# Nanobody mutants against a YbjQ family protein

The target is a YbjQ family protein from an unclassified Streptomyces.

Target sequence: MSPTRAEKKERQLREQQLKEAYSAHTGFYSATLDAPPHPHTALGLAVGGQQLSAIEAVVSMQAYARARGADGVLGVSICSVPTIPASFVAYGTAVKWAEQAEEE

Starting nanobody, numbered sequentially rather than by an antibody scheme: QVQLQESGGGLVQPGGSLRLSCAASGSISSIFAVGWYRQAPGKQREPVAISVLSGDTYYAEPVKGRFTISRDNAQNKVYLQMNSLKPEDTAVYYCWLYNYSRNRESWGQGTQVTVSS

Predicted complex (target, then binder):
Amino acid sequence: MSPTRAEKKERQLREQQLKEAYSAHTGFYSATLDAPPHPHTALGLAVGGQQLSAIEAVVSMQAYARARGADGVLGVSICSVPTIPASFVAYGTAVKWAEQAEEE
Amino acid sequence: QVQLQESGGGLVQPGGSLRLSCAASGSISSIFAVGWYRQAPGKQREPVAISVLSGDTYYAEPVKGRFTISRDNAQNKVYLQMNSLKPEDTAVYYCWLYNYSRNRESWGQGTQVTVSS
Repeated sequence: MSPTRAEKKERQLREQQLKEAYSAHTGFYSATLDAPPHPHTALGLAVGGQQLSAIEAVVSMQAYARARGADGVLGVSICSVPTIPASFVAYGTAVKWAEQAEEE
Repeated sequence: QVQLQESGGGLVQPGGSLRLSCAASGSISSIFAVGWYRQAPGKQREPVAISVLSGDTYYAEPVKGRFTISRDNAQNKVYLQMNSLKPEDTAVYYCWLYNYSRNRESWGQGTQVTVSS
């Protein structure tokens, strides 16, 4: 079954957004690292919603974490989900950077 | 650069409702994340609600079940329906969007919400 003109244009726009996103740095920290770059407190699991692209999955996970007050997500993994078309879920450990807020 | 302007703030009694609107100067249909933050006097700005491109929504714990974010891509607007308002919801509310590909945030100027008897 061939895509309609509208479906083709929507796919092209989404693909362009993904290319731009992959070439940019985010302001919110996310990494696959096992060793965190800063002292931190773990807030728990961050799990994004199922999305049609890996970057949207990462953004969804980041939105989940942001809403809980996180500064970043460590140990990020991206899973593919066998739907048609394929979809993705991202998850990791939401963290808040440990700050020496006050000396005691 | 997309400019954001909030409206709909004001004074309301506890238990009341308000609906905030945010008008964007450009298209938000391709913006990966839009949302609302708030800042009370003497506190850091904190997230309230975020909507991602797919339509999934995420809420800060204190507002879950009471606040609803929505977006209207055709009109380039983002909304926050606030129900069952409490004095601790008193803050300046900021519209926010995140352009992931440019790693840039855009903020509105803020609208004051005051919940007091």

All structures and outcomes here are computed predictions, plausible but unconfirmed by measurement.

## Asparagine in place of Tyr100

What happens with asparagine in place of the binder's Tyr100, a CDR3 residue resting against the target's Thr26, Ile55 and Val59?

The mutation is predicted to be severely damaging, and the mutant cannot be placed reliably. In this sequence, the binding arrangement probably depends on nonpolar contact that a small amide cannot supply.

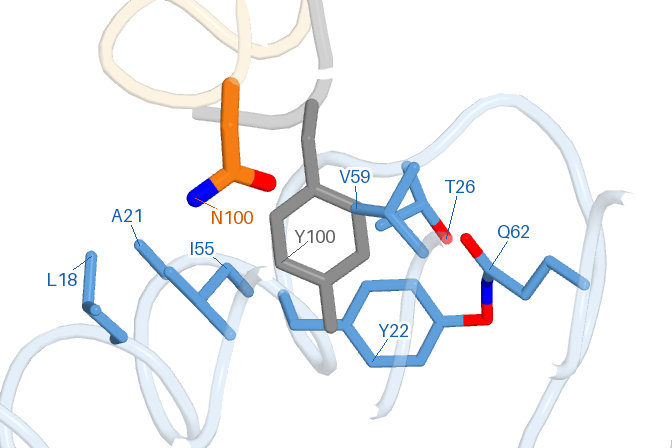
Asparagine in place of Tyr100 near the target's Thr26, Ile55 and Val59, with the old side chain gray, the new one orange and target residues blue. Here and below, any dashes link polar atoms that lie close in one sampled model; the description keeps to bonds found in a majority of the models.

## Tyrosine in place of Ser54

Ser54, in the binder's CDR2, hydrogen-bonds to the target's Gln51. How does tyrosine fare there?

It underperforms in silico, with no dependable binding position. Tyrosine keeps a hydroxyl, but its ring may be too bulky for this spot.

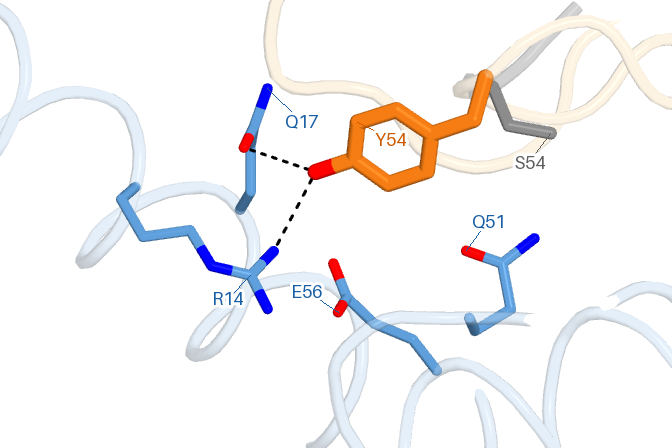
Tyrosine in place of Ser54, with the target's Gln51 and Glu56.

## Threonine in place of Phe32, leucine in place of Tyr100

The binder's Phe32 (CDR1) and Tyr100 both touch the target's Ile55 and Val59, and Tyr100 also reaches its Thr26. What if they become threonine and leucine, respectively?

The pair is predicted to be damaging, and the docking becomes uncertain. Removing both rings may leave too little nonpolar contact, though neither mutation can be blamed individually.

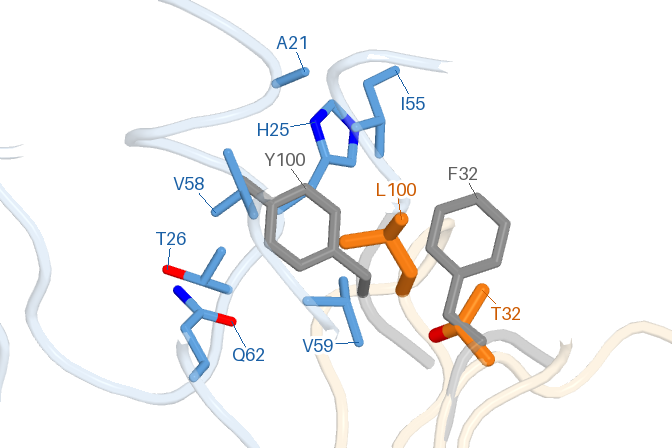
Threonine in place of Phe32 and leucine in place of Tyr100, near the target's Thr26, Ile55 and Val59.

## Leucine in place of Ser54

What does leucine do in place of the binder's Ser54, the hydrogen-bond partner of the target's Gln51?

This mutant underperforms the parent sequence in silico and has no trustworthy pose. As with tyrosine, a larger, greasier side chain seems ill suited to these polar surroundings.

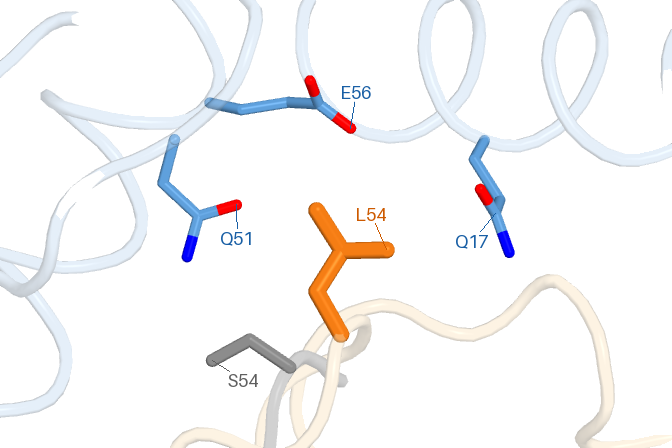
Leucine in place of Ser54, with the target's Gln17, Gln51 and Glu56.

## Valine in place of Phe32, arginine in place of Leu53

The binder's Phe32 lies against the target's Ile55 and Val59, while Leu53, in CDR2, only grazes the target's Glu56. What comes of valine at 32 together with arginine at 53?

The combination is predicted to be advantageous and becomes the parent sequence. Val32 touches the target's Glu56 and Val59, and Arg53 forms a salt bridge with Glu56, while the binder's Asn103 stops resting on the target's His25 and Thr26. The charge pairing is a plausible reason for the gain, but neither mutation is tested alone.

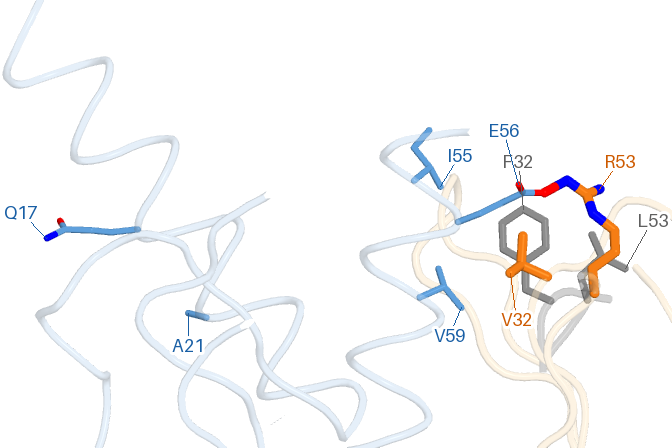
Valine in place of Phe32 and arginine in place of Leu53, with the target's Ile55, Glu56 and Val59.

## Histidine in place of Ile50

The binder's Ile50, in CDR2, sits against the target's Ala63 and Arg66. How does histidine compare?

It underperforms badly in silico, leaving the complex poorly defined. A polar ring is probably a poor match for alanine's methyl group and the hydrocarbon stem of arginine.

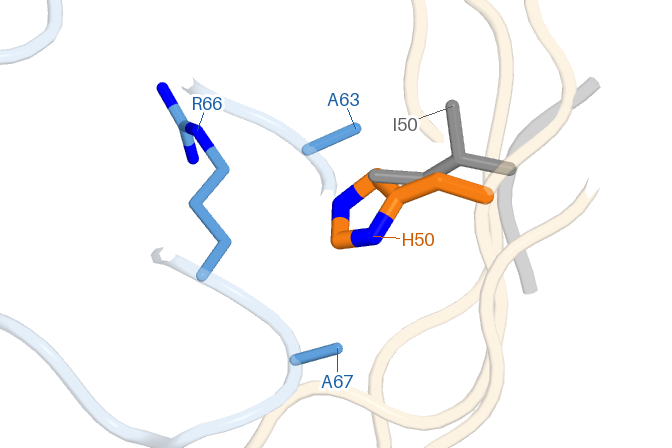
Histidine in place of Ile50, with the target's Ala63, Arg66 and Ala67.

## Threonine in place of Asn103

The binder's Asn103, in CDR3, now has no consistent contact with the target. What follows if it becomes threonine?

The predicted damage is severe, and no reliable pose emerges. The contacts do not explain this; asparagine may help shape the loop.

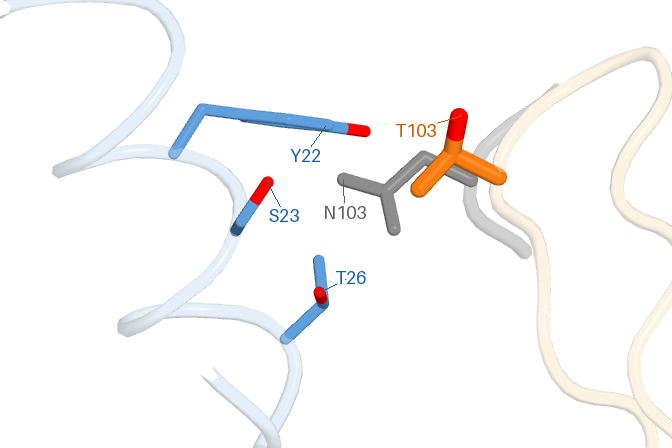
Threonine in place of Asn103, with the mutant laid onto the parent sequence's pose near the target's Tyr22, Ser23 and Thr26.

## Arginine in place of Tyr100, glycine in place of Asn103

In the parent sequence, Tyr100 meets the target's Ile55, Val58 and Val59, while Asn103 has no steady partner. What about arginine at 100 and glycine at 103?

Together they are predicted to be highly damaging, and the binder's placement is unclear. A charge beside nonpolar residues or a floppier loop could be responsible; this mutant cannot separate the two.

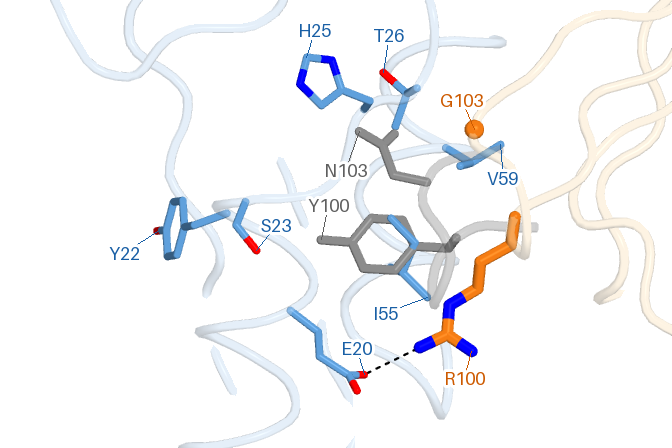
Arginine in place of Tyr100 and glycine in place of Asn103, near the target's Thr26, Ile55 and Val59.

## Isoleucine in place of Tyr100

How does isoleucine handle the contacts that the binder's Tyr100 makes with the target's Ile55, Val58 and Val59?

The mutant underperforms in silico. Ile100 keeps Ile55 and Val59 but misses Val58. Elsewhere, the binder's Tyr98 touches the target's Thr26, and its Asn103 hydrogen-bonds to the target's Gly27 backbone. Nonpolar character alone seems insufficient here.

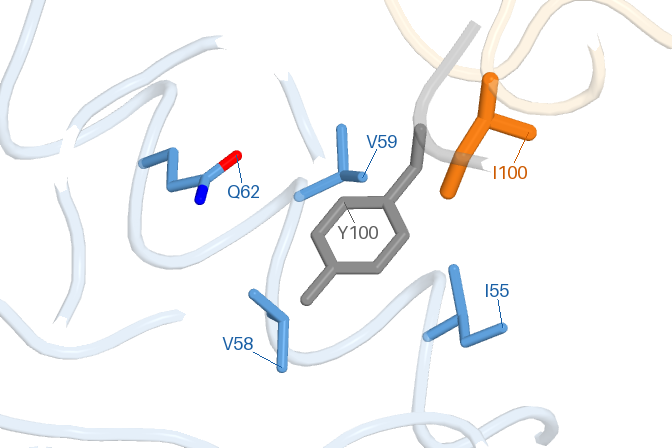
Isoleucine in place of Tyr100, with the target's Ile55, Val58 and Val59.

## Lysine in place of Asn103

What is the effect of lysine in place of the binder's Asn103, which lacks a regular target contact?

Lysine is predicted to be damaging. It reaches the target's His25, and the binder's Tyr98 gains contact with the target's Thr26 and a hydrogen bond to its Gly27 backbone. These additions do not account for the decline, which again may reflect a role for asparagine within the loop.

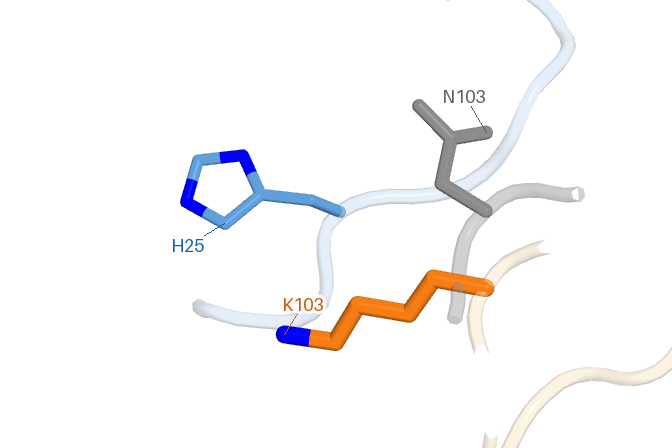
Lysine in place of Asn103 beside the target's His25, with the old binder laid onto the new pose.

## Isoleucine in place of Ala33

The binder's Ala33, in CDR1, just brushes the target's Val59. What does isoleucine change?

This mutant outperforms the parent sequence in silico and replaces it. Ile33 nestles against the target's Val59 and Ala63, and the binder's Tyr98 settles onto the target's Thr26 and Gly27. The larger side chain probably fills a nonpolar gap beside the helix.

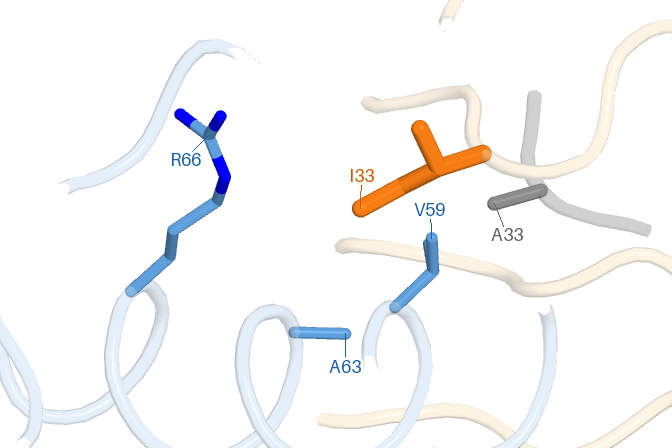
Isoleucine in place of Ala33, with the target's Val59, Ala63 and Arg66.

## Isoleucine in place of Asp56

Asp56, in the binder's CDR2, hydrogen-bonds to the target's Gln51. How does isoleucine do there?

Heavy damage is predicted. Ile56 leans on the target's Gly49 but cannot keep the bond to Gln51. The binder's Tyr58 gains a hydrogen bond to the target's Ser60 backbone, yet this apparently cannot offset losing a polar partner for the target's loop.

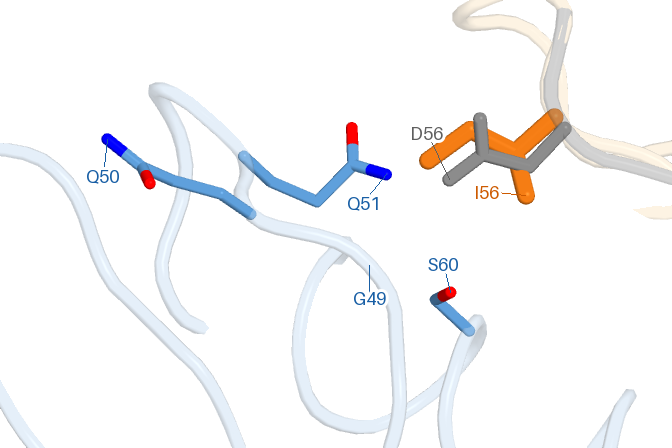
Isoleucine in place of Asp56, with the target's Gly49, Gln51 and Ser60.

## Tryptophan in place of Tyr100

The binder's Tyr100 now rests only on the target's Ile55. What happens with tryptophan?

It underperforms in silico, despite touching both Ile55 and Val59 on the target. The contacts leave this unexplained, but more nonpolar surface does not appear to be what this position needs.

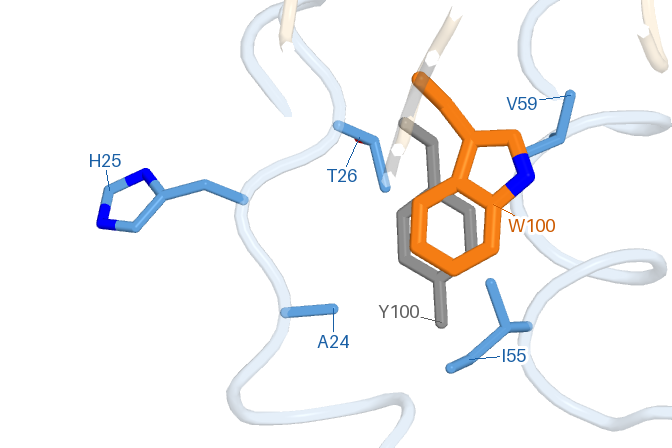
Tryptophan in place of Tyr100, near the target's Thr26, Ile55 and Val59.

## Methionine in place of Tyr59

The binder's Tyr59, in CDR2, makes glancing contact with the target's Ala67. Does methionine make a difference?

The mutation is predicted to be tolerated, with no clear gain, so the parent sequence stays. Met59 is equally peripheral, which probably explains the indifference. The binder's Tyr100 adds contact with the target's Thr26.

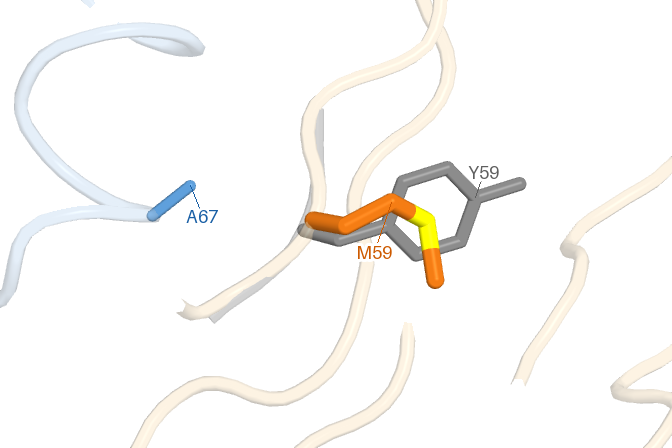
Methionine in place of Tyr59, beside the target's Ala67.

## Aspartate in place of Ser54

How does the design respond to aspartate in place of the binder's Ser54, which hydrogen-bonds to the target's Gln51?

The mutant performs about level in silico and is not kept. Asp54 has no steady partner, and contacts shift: the binder's Ile31, Asp56 and Tyr100 gain the target's Gln17, Ser60 and Ala21, respectively, while its Val32 loses the target's Glu56 and Val59, and its Ile33 loses Ala63. Considering tyrosine and leucine too, being small and polar seems to matter more here than the hydrogen bond itself.

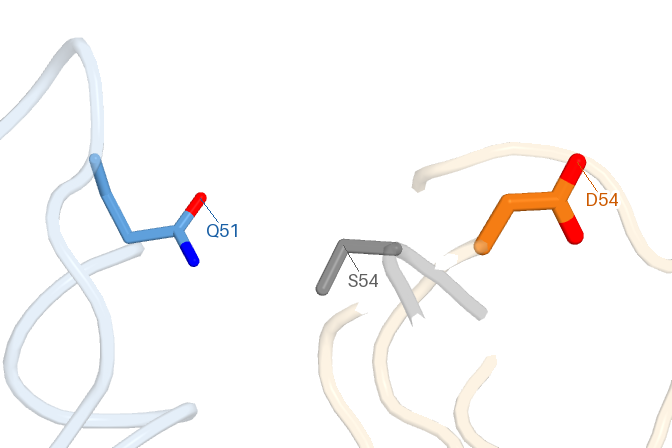
Aspartate in place of Ser54, beside the target's Gln51.

## Leucine in place of Val52

The binder's Val52, in CDR2, lies against the target's Ser60. What does leucine do there?

It is predicted to be very damaging, and the binder finds no convincing position. The fit against the helix may be too close for an extra carbon and different branching.

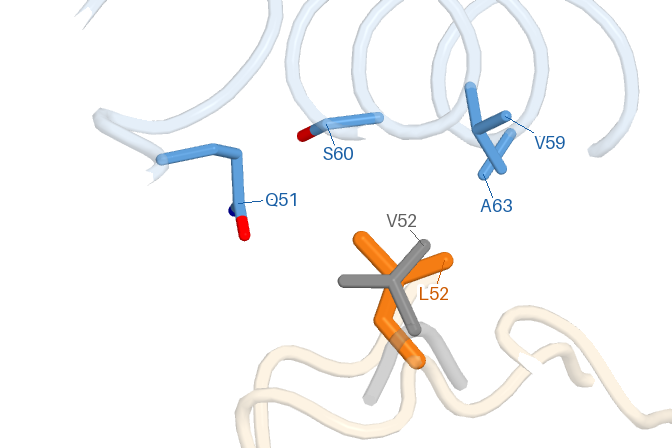
Leucine in place of Val52, near the target's Val59, Ser60 and Ala63.

## Asparagine in place of Tyr100

With Val32, Ile33 and Arg53 in the parent sequence, and Tyr100 touching just the target's Ile55, how does asparagine at 100 fare?

It outperforms tyrosine by a wide margin in silico and is carried forward. Asn100 sits against the target's Ser23 and Ala24. The binder's Val32 trades the target's Glu56 and Val59 for Glu20 and Ala24, its Ile33 loses the target's Ala63, and its framework Pro47 gains the target's Gly69.

The same mutation was severely damaging in the starting sequence. The intervening mutations probably permit a shifted fit, in which a compact polar residue suits the helix bearing Ser23 and Ala24.

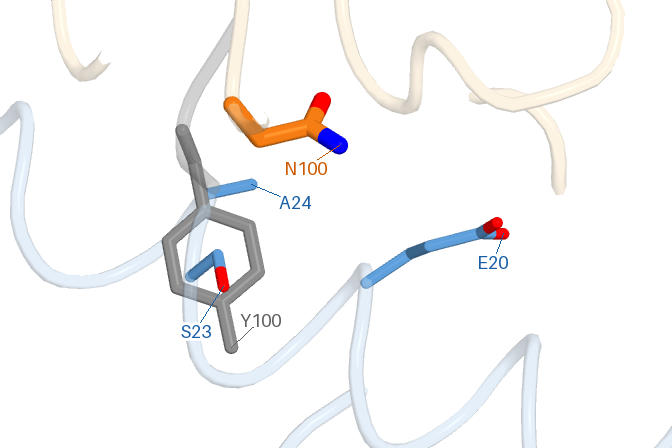
Asparagine in place of Tyr100 near the target's Glu20, Ser23 and Ala24, with the old binder laid onto the new pose.

## Glycine in place of Tyr59

What if the binder's Tyr59, still only skimming the target's Ala67, becomes glycine?

The model finds this tolerated but no better, and the parent sequence stands. Gly59 also skims Ala67, while the binder's Asp56 gains a hydrogen bond to the target's Gly49 backbone. As with methionine, the side chain seems to contribute little.

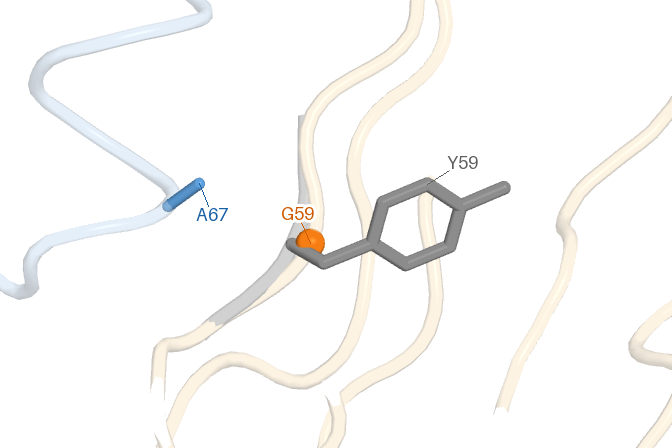
Glycine in place of Tyr59, beside the target's Ala67.

## Aspartate in place of Trp96

The binder's Trp96, at the base of CDR3, lies against the target's Arg66. How does aspartate compare?

It underperforms drastically in silico. Despite its opposite charge, Asp96 makes no lasting contact with Arg66. The binder's Arg53 loses its salt bridge to the target's Glu20 and its hydrogen bond to the Gln17 backbone. The binder's Val32 moves from the target's Ala24 to Ala21, and its Ser30 picks up the target's Gln16 and Gln17. Tryptophan's broad ring probably supports the arginine in a way a short carboxylate cannot.

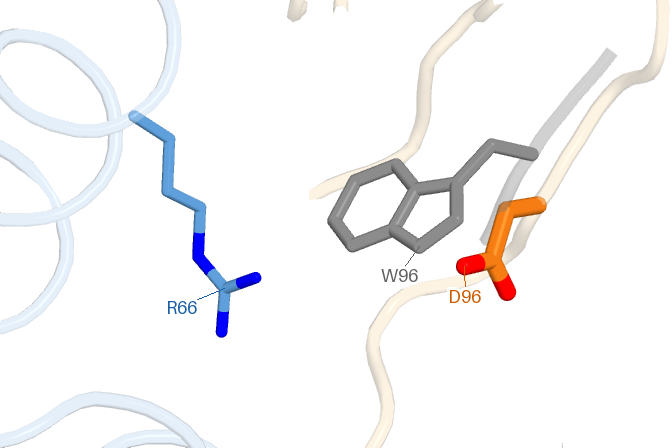
Aspartate in place of Trp96, beside the target's Arg66.

## What this target wants from a binder

The best design carries Val32, Ile33, Arg53 and Asn100. It far outperforms the starting nanobody in silico, with a confidently modelled interface.

Final sequence: QVQLQESGGGLVQPGGSLRLSCAASGSISSIVIVGWYRQAPGKQREPVAISVRSGDTYYAEPVKGRFTISRDNAQNKVYLQMNSLKPEDTAVYYCWLYNNSRNRESWGQGTQVTVSS

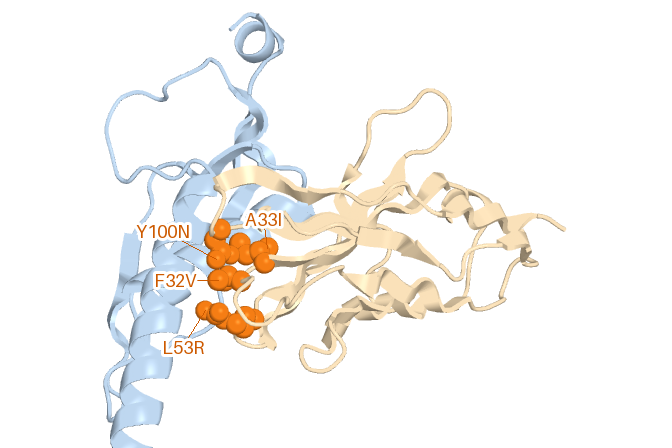
The whole final complex, with the target pale blue, the binder pale orange and side chains that differ from the start as orange spheres.

Along the target's helix from Val59 to Ala67, the predictions favor well-fitted hydrophobic binder residues: Ile33 on Val59, Ile50 on Ala63, Arg66 and Ala67, and Trp96 on Arg66. Valine is preferred to leucine at binder position 52.

Around the target's Gln51, they favor small polar side chains, as in the binder's Ser54 and Asp56. The binder's Tyr58, never varied, hydrogen-bonds to the target's Ser60 and Gly49 backbone and touches its Ala63 and Tyr64.

On the target's helix from Gln17 to Gly27, the favored arrangement pairs the binder's Arg53 with Glu20, sets its Val32 against Glu20 and Ala24, and rests its Tyr98 on Ala24 and Gly27. The binder's Asn100 suits the target's Ser23 and Ala24, but is favored only with the earlier mutations in place.

In the binder, the predictions argue against bulk at 54, a hydrophobic residue at 56, histidine at 50, aspartate at 96, and replacing Asn103. Position 59 appears permissive.